# Reading an antibody interface with CutA, swap by swap

The target is the bacterial divalent-cation tolerance protein CutA: MAEPFVVFVTAGSAEEAERIARALVEDKLAACVNLLAPIQSIYRWEGKVEQSEEVLLVVKTTSEAFEKLRARVIELHGYECPEVVGWSIQRGHGRYLRWIDESVRPTE

The starting antibody Fv, numbered sequentially along each chain: VH: QVQLVQSGAEVKKPGASVKVSCKASGYTFTGGRINWMRQAPGQGLEWMGNIKPANRITTYADKFQGRVTFTLDTSISTAYMELSRLRSDDTAVYYCARPLGPRAPHIIAYWGQGTLVTVSS VL: DVVMTQSPLSLPVTLGQPASISCRSSQSLSLLGMSPRLHWYLQKPGQSPQLLIYLASKRFSGVPDRFSGSGSGTDFTLKISRVEAEDVGVYYCMQGYQIPFTFGQGTKLEIK

Co-folded model of the target and the binder:
Amino acid sequence: MAEPFVVFVTAGSAEEAERIARALVEDKLAACVNLLAPIQSIYRWEGKVEQSEEVLLVVKTTSEAFEKLRARVIELHGYECPEVVGWSIQRGHGRYLRWIDESVRPTE
Amino acid sequence: QVQLVQSGAEVKKPGASVKVSCKASGYTFTGGRINWMRQAPGQGLEWMGNIKPANRITTYADKFQGRVTFTLDTSISTAYMELSRLRSDDTAVYYCARPLGPRAPHIIAYWGQGTLVTVSS
Amino acid sequence: DVVMTQSPLSLPVTLGQPASISCRSSQSLSLLGMSPRLHWYLQKPGQSPQLLIYLASKRFSGVPDRFSGSGSGTDFTLKISRVEAEDVGVYYCMQGYQIPFTFGQGTKLEIK
């Protein structure tokens, strides 16, 4: 069973977030993507603290799919340097984790 | 201070091509898509498309697909728009512009001064 | 394509009086509770367009507080509480919701 993985991606618009989420699921790079909106993002850029309204994508996938998932997000994303950050799911409901593994096919 | 400085006015004959430059300063050149718009004399604004500097992916409005090409020279922080097979109705002021910030690509905020392209026989 | 319709197209105003410009989109410019992707520009005579209002209601840096924007769904309004001579030009709304980005026809504001 592939290692279950969660990935955070942020997007600057709802249209973009939905388009990315749909592509990842259709391409079998993610089992599920939750869209949380609106979120407020506070960050430093070019010497200033800035604030933007964004959508958070919570992606359920596998560690084996991560690099192809990341590349796909970069291709679709409007940002020059998108947030694509992931970590292993240490514990989960076994049936759900198996469903993630069955849903993700990064080599297809 | 964000600045976008465009090349000077051009006079072209029908069937020719034109290449407009847009030099960026005062911000990270790879920090946002470069958008191109045009405005025919006495008319409104029309979006032509944009280019993502990080990976050079382009988006062209359908009307210009096949006739317009966007390119970059990141070493001199310069974007280019080339329009081929010019017609008299391509006479317009052409603008480059960039977004408000790195996470607001749809908010076109900073515009170049414009480049008049006149197409006449 | 999202069609943006402005009214009026010509707006003569007496100095010091209020002005109001309407913009209507052919579809909603927001999703998931996000702010509307509707922006307003002023093009002064002989100049490039300049951003005034973004996300329907937020003033861009340096824009006087006599300018305000409002609206949701498909109906948006730009208001000038007291028109000054420097406000002369053509006002455009623009949607940044989906490609291709599209502009309204423009509203020419003139002093009577």
């Amino acid at each position: 069973m592939a290692e279950p993985f969660v990935v955070f991606v942020t997007a600057g618009s709802a249209e973009e977030a939905e388009r990315i989420a749909r592509a990842l699921v259709e391409d079998k790079l993610a089992a599920c993507v939750n869209l949380l909106a609106p979120i407020q993002s506070i960050y430093r850029w070019e010497g200033k603290v800035e604030q933007s309204e964004e959508v958070l994508l919570v992606v359920k996938t596998t560690s084996e799919a991560f690099e192809k998932l990341r590349a796909r997000v970069i291709e679709l994303h409007g940002y020059e340097c998108p947030e694509v950050v992931g970590w292993s799911i240490q514990r989960g409901h076994g049936r759900y984790l198996r469903w993630i593994d069955e849903s993700v096919r990064p080599t297809e | 201070q964000v600045q976008l400085v465009q090349s000077g006015a051009e006079v072209k004959k029908p069937g020719a091509s034109v290449k407009v430059s847009c030099k960026a300063s005062g911000y990270t050149f790879t920090g946002g898509r470069i958008n191109w718009m045009r405005q025919a004399p006495g008319q409104g604004l029309e979006w032509m498309g944009n280019i993502k500097p990080a990976n050079r992916i382009t988006t062209y409005a359908d009307k210009f697909q096949g006739r317009v090409t966007f390119t970059l020279d990141t070493s001199i922080s310069t974007a280019y728009m080339e329009l081929s097979r010019l017609r008299s109705d391509d006479t317009a002021v052409y603008y480059c512009a960039r977004p408000l910030g790195p996470r607001a690509p749809h908010i076109i905020a900073y515009w170049g001064q414009g480049t008049l392209v006149t197409v006449s026989s | 394509d999202v069609v943006m319709t402005q009214s009026p197209l010509s707006l003569p105003v007496t100095l010091g009086q209020p002005a109001s410009i309407s913009c209507r989109s052919s579809q909603s410019l927001s999703l998931l509770g996000m702010s509307p992707r509707l922006h307003w520009y002023l093009q002064k005579p002989g100049q490039s367009p300049q951003l005034l209002i973004y996300l329907a209601s937020k003033r861009f840096s340096g824009v006087p507080d006599r300018f305000s924007g409002s609206g949701s769904g498909t109906d948006f309004t730009l208001k000038i509480s007291r028109v000054e001579a420097e406000d002369v030009g053509v006002y455009y709304c623009m949607q940044g919701y989906q490609i291709p980005f599209t502009f309204g026809q423009g509203t020419k504001l003139e002093i009577k």

All structures and binding effects here are computed predictions, not measurements.

## Heavy-chain loops and CDR-L1

The first variant swaps heavy-chain R103, in CDR-H3, for serine. The starting design is our baseline, and it has no reliable placement on CutA, so its contacts are unknown. Given R103S, the binder is predicted to bind worse. The swap removes a long, positive side chain, but this complex is also too uncertain to explain the loss.

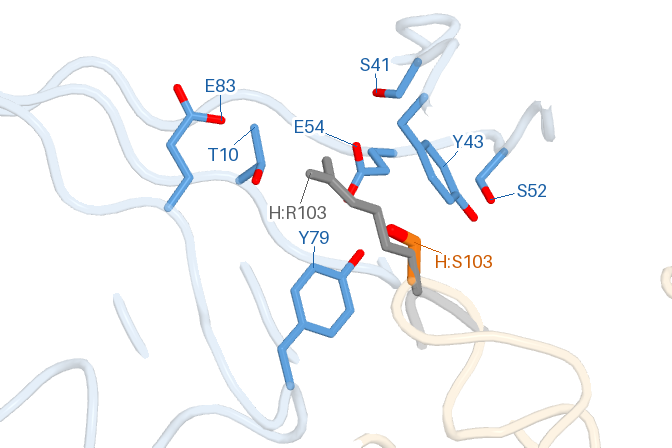
Heavy-chain R103S near CutA Y43, E54 and Y79, with the old side chain gray, the new one orange and target residues blue. Only one of the repeated predictions is pictured each time, with dashes for its possible hydrogen bonds; the text goes by what most predictions agree on, which may be fewer bonds.

Heavy-chain P53L replaces a rigid CDR-H2 proline with leucine. The prediction flags a possible affinity loss. Proline may help shape the loop, though there is no dependable pose to check that against.

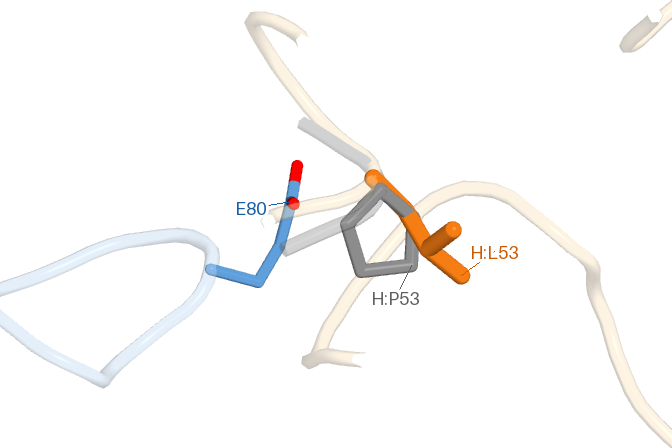
Heavy-chain P53L, shown with CutA E80.

Light-chain S35G removes a small hydroxyl-bearing side chain from CDR-L1. If you make this swap, predicted binding goes down. Glycine could loosen the loop, but its contacts are unresolved.

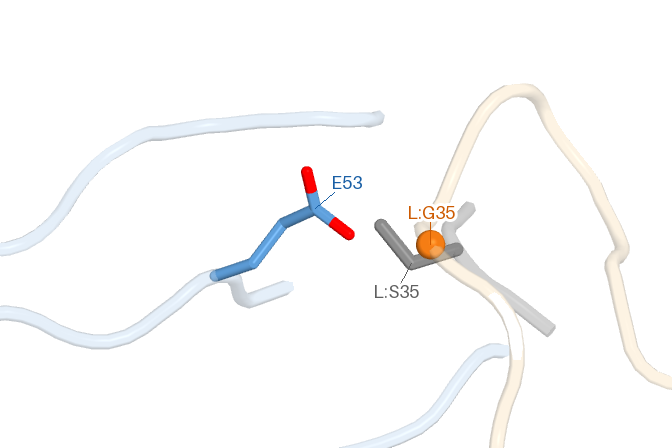
Light-chain S35G, shown with CutA E53.

The next variant pairs heavy-chain G32Q, in CDR-H1, with heavy-chain R103K. With both swaps, the binder is expected to bind worse. Its placement stays uncertain, and either change could be responsible.

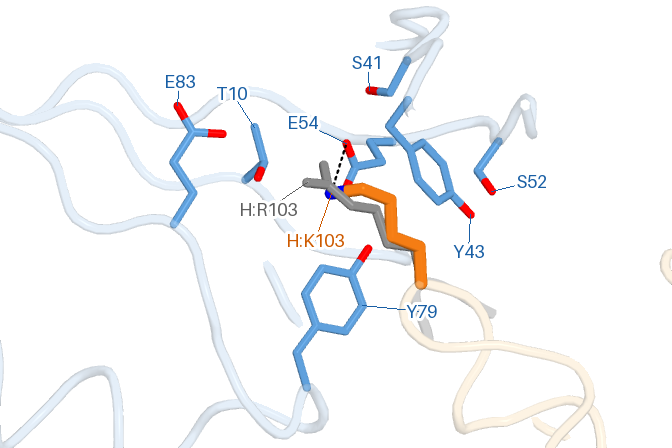
Heavy-chain R103K, shown with CutA Y43, E54 and Y79.

Heavy-chain Y27D trades a CDR-H1 aromatic ring for a short acid. The computed verdict is probably no change in affinity. The Fv still finds no convincing pose, and the baseline keeps its tyrosine.

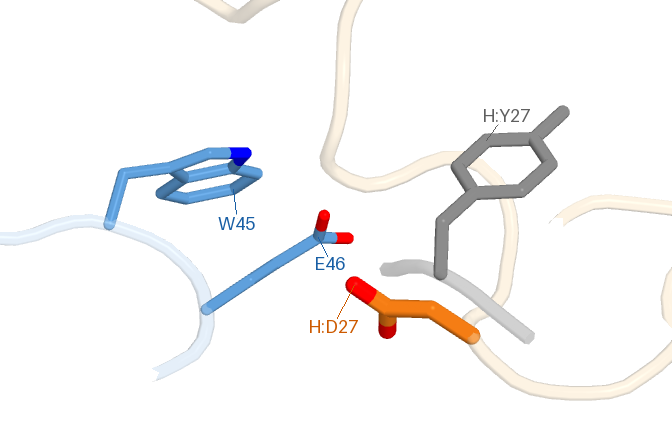
Heavy-chain Y27D, shown with CutA W45 and E46.

Heavy-chain R103K now comes with light-chain L32T, which makes a CDR-L1 side chain smaller and more polar. Make both, and modelled binding drops. There are no trustworthy contacts to explain it, and the lysine's own effect remains unknown.

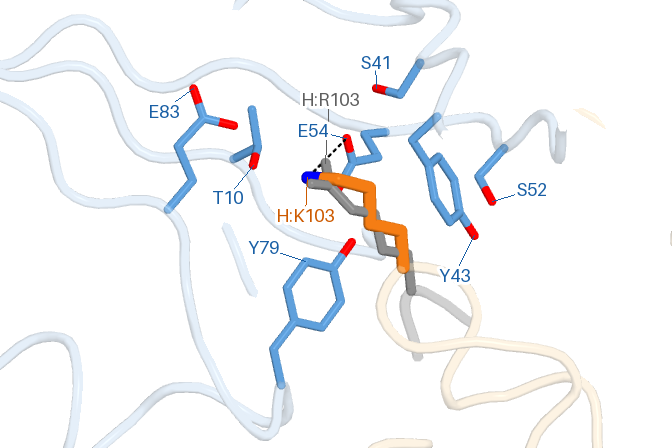
Heavy-chain R103K from this pair, with CutA Y43, E54 and Y79.

Heavy-chain G31E puts an acid in place of a CDR-H1 glycine. This binder is predicted to hold CutA less well. Added charge or lost backbone freedom might matter, but the structure is too doubtful to say.

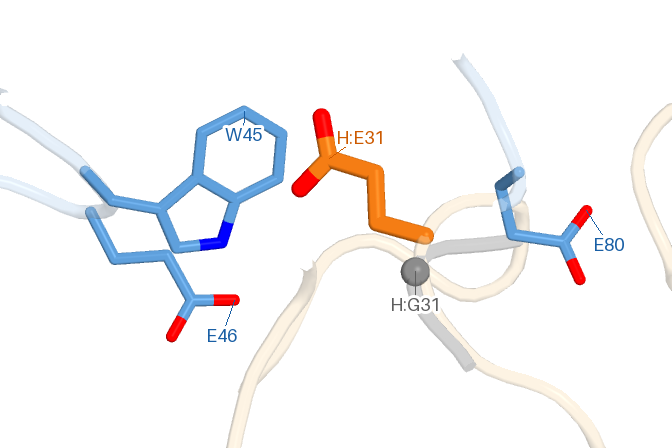
Heavy-chain G31E, shown with CutA W45, E46 and E80.

Heavy-chain I57R turns a hydrophobic CDR-H2 residue into a positive one. The prediction points to little effect on affinity. The docking remains unsettled, and the swap is left behind.

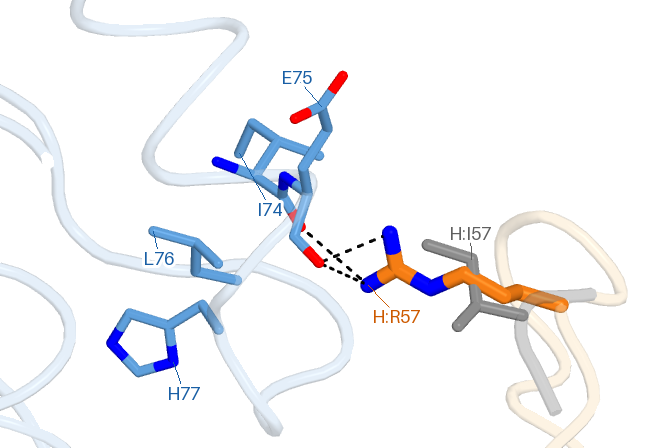
Heavy-chain I57R, shown with CutA I74, E75, L76 and H77.

Light-chain G33F adds a bulky ring to CDR-L1. If you make it, expected binding falls, again without a reliable pose to show why. The starting design remains the baseline.

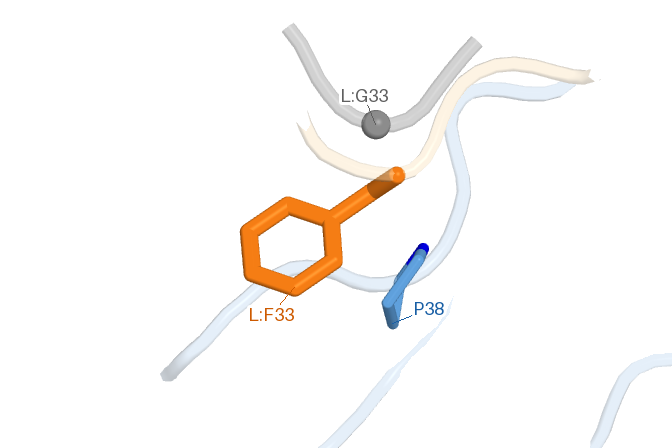
Light-chain G33F with CutA P38, the old binder overlaid on the new pose.

Heavy-chain G32Y comes together with light-chain R37Q, in CDR-L1; neither old residue has known contacts. Given this pair, the binder is predicted to bind better, and it becomes the baseline.

There is now a pose to read. Heavy-chain Y32 hydrogen-bonds to CutA W45 and E46, while light-chain Q37 just grazes CutA G12 and S13. Tyrosine may supply an anchor that glycine cannot, and glutamine may fit more easily than the longer, charged arginine. Neither swap is tested alone, so the credit belongs to the pair.

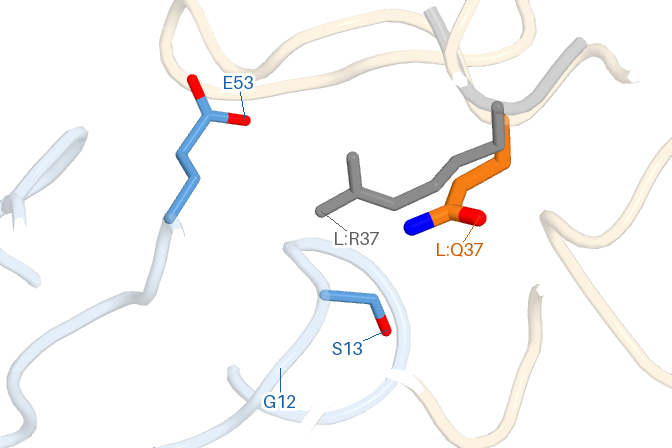
Light-chain R37Q, shown with CutA G12, S13 and E53.

## The CDR-H3 contacts

Heavy-chain H106R replaces a histidine that only brushes CutA S13. The prediction flags a possible affinity gain, and the swap joins the baseline.

The arginine rests against CutA S13, hydrogen-bonds to it and forms a salt bridge with E15 on a target helix. Its reach and positive charge probably account for the gain. They appear to outweigh the nearby like charge of CutA R19 and the loss of a hydrogen bond from the heavy-chain R103 backbone to CutA Y79.

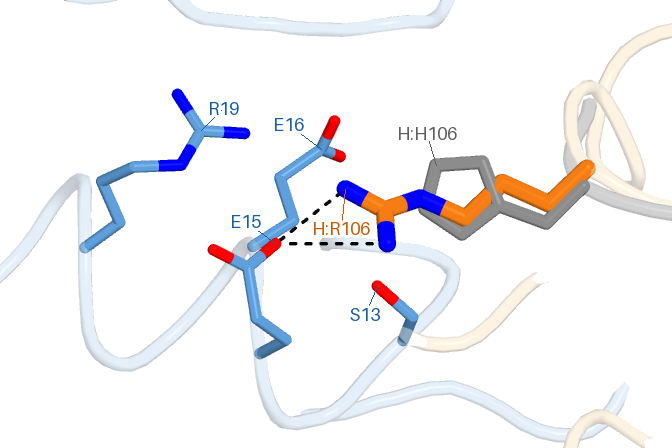
Heavy-chain H106R, shown with CutA S13, E15, E16 and R19.

Heavy-chain R103F changes an arginine that lies against CutA Y43 and Y79 and forms a salt bridge with CutA E54. If you make this swap, predicted binding goes down, so the arginine stays.

Phenylalanine still meets both tyrosines but cannot pair with the acid, which suggests that the site rewards charge as well as packing. The earlier serine result fits that reading. Lysine keeps the charge, but it appears only in poorer double variants, so nothing shows that it can stand in.

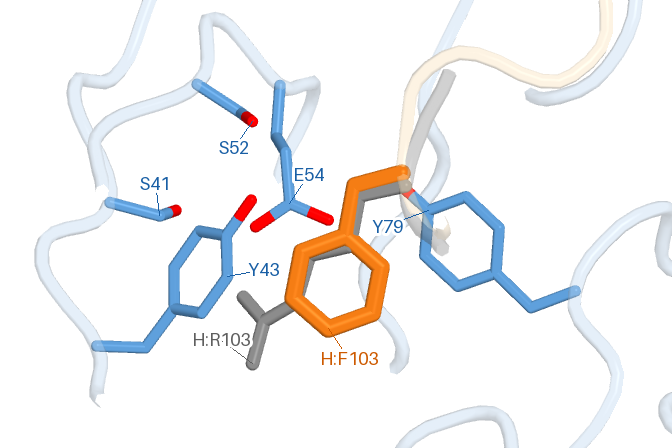
Heavy-chain R103F, shown with CutA Y43, E54 and Y79.

## The CDR-L1 patch and CDR-H2

Light-chain M34Y alters a methionine nestled among CutA A37, P38, E53, E54 and V55. With tyrosine here, the binder is expected to bind far worse, and the baseline is unchanged. The complex no longer has a credible pose. A flexible methionine probably follows this surface in a way that a broad, rigid ring cannot.

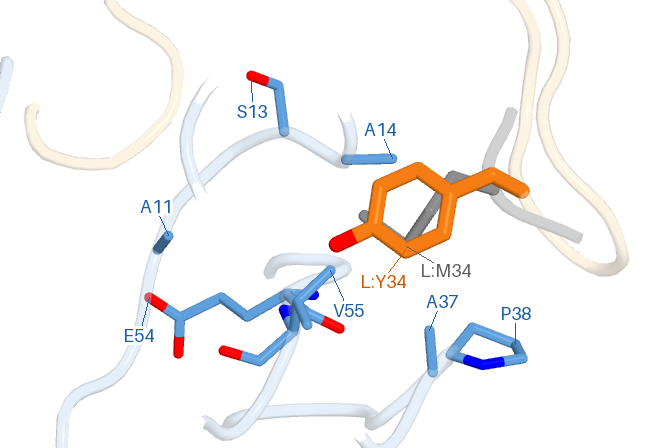
Light-chain M34Y, shown with CutA A14, A37, P38, E54 and V55.

Light-chain L32M replaces a leucine that contacts CutA A14, L35, A37 and V55. The computed verdict is roughly unchanged affinity, so leucine stays.

Methionine keeps those contacts except CutA V55, and elsewhere heavy-chain R106 loses its hydrogen bond to CutA S13. This nonpolar patch seems to accept a flexible hydrophobic side chain of similar size, and that hydrogen bond may not be essential.

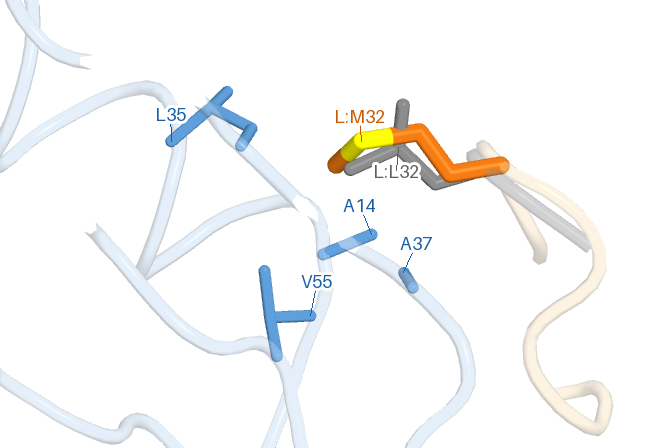
Light-chain L32M, shown with CutA A14, L35, A37 and V55.

Light-chain L32I changes the same leucine, together with heavy-chain P53R at a proline that scarcely reaches CutA E80. Make both, and modelled binding falls sharply. Neither is kept.

The new arginine's backbone hydrogen-bonds to CutA E80, but the isoleucine has no lasting contact with the target, and heavy-chain R106 stops packing against CutA S13. Isoleucine branches closer to the backbone than leucine, so it may fit poorly where leucine and unbranched methionine both sit. Losing the proline could also hurt, as heavy-chain P53L suggests, and this variant cannot separate the effects.

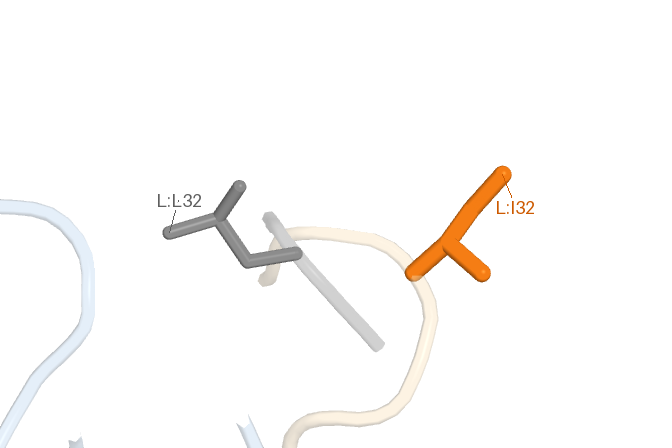
Light-chain L32I, the old binder overlaid on the new pose, with no CutA residue near enough to draw.

## The CDR-L3 edge

Light-chain Y97H replaces a tyrosine that leans on CutA E15. Given histidine, the binder is predicted to bind better, and the swap is carried forward.

The smaller ring only skims CutA E15. Meanwhile, light-chain L31 gains packing against CutA E18, and light-chain L32 loses its contact with CutA A37. Less bulk may let the light chain settle differently along the helix, though these contacts do not fully explain the gain.

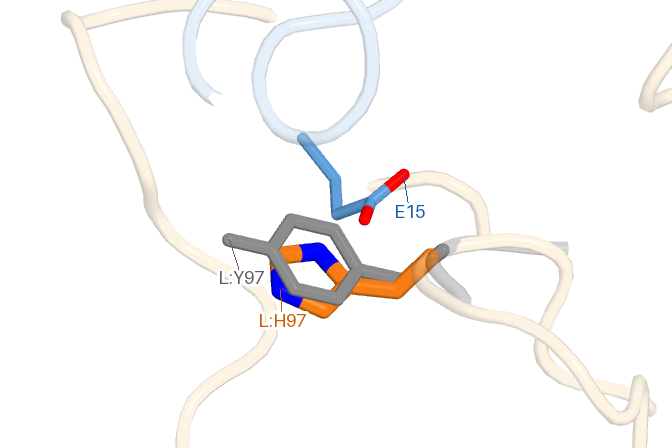
Light-chain Y97H, shown with CutA E15.

## The whole interface

The best design carries heavy-chain G32Y and H106R with light-chain R37Q and Y97H. Its predicted binding is far better than the starting design's, and its interface is modelled with moderate confidence.

Its sequence: VH: QVQLVQSGAEVKKPGASVKVSCKASGYTFTGYRINWMRQAPGQGLEWMGNIKPANRITTYADKFQGRVTFTLDTSISTAYMELSRLRSDDTAVYYCARPLGPRAPRIIAYWGQGTLVTVSS VL: DVVMTQSPLSLPVTLGQPASISCRSSQSLSLLGMSPQLHWYLQKPGQSPQLLIYLASKRFSGVPDRFSGSGSGTDFTLKISRVEAEDVGVYYCMQGHQIPFTFGQGTKLEIK

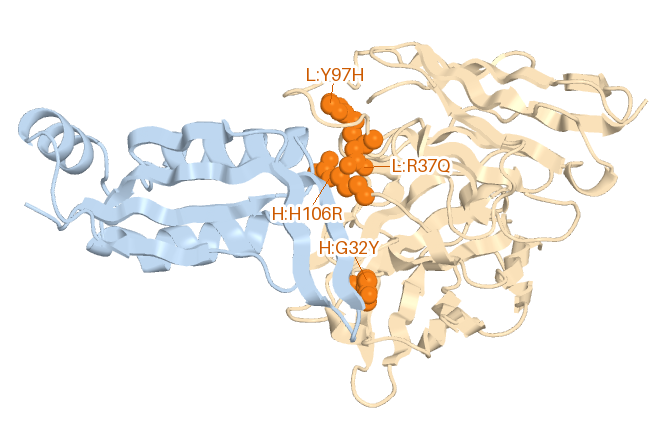
The final complex, with CutA pale blue, the binder pale orange and side chains that differ from the start as orange spheres.

On the heavy chain, the predictions favor arginines that reach target acids: R103 for CutA E54 and the neighboring tyrosines, and R106 for CutA E15. They also favor heavy-chain Y32, whose ring packs against CutA W45 and which hydrogen-bonds to CutA W45 and E46, in combination with neutral light-chain Q37 beside CutA S13. Heavy-chain T28 hydrogen-bonds to CutA E46, and heavy-chain R33 and K52 to the target backbone between I74 and Y79, though no variant tests these positions.

On the light chain, they favor nonpolar side chains that fit closely: L31 against CutA A14 and E18, leucine or methionine at 32, and methionine at 34. Light-chain S35 adds hydrogen bonding to CutA E53, and histidine is preferred to tyrosine at light-chain 97.

The predictions argue most clearly against a bulky ring at light-chain 34 and against combining light-chain L32I with heavy-chain P53R. They also discourage giving up heavy-chain R103 or P53 and, at least in the starting design, making heavy-chain G31E or light-chain G33F or S35G.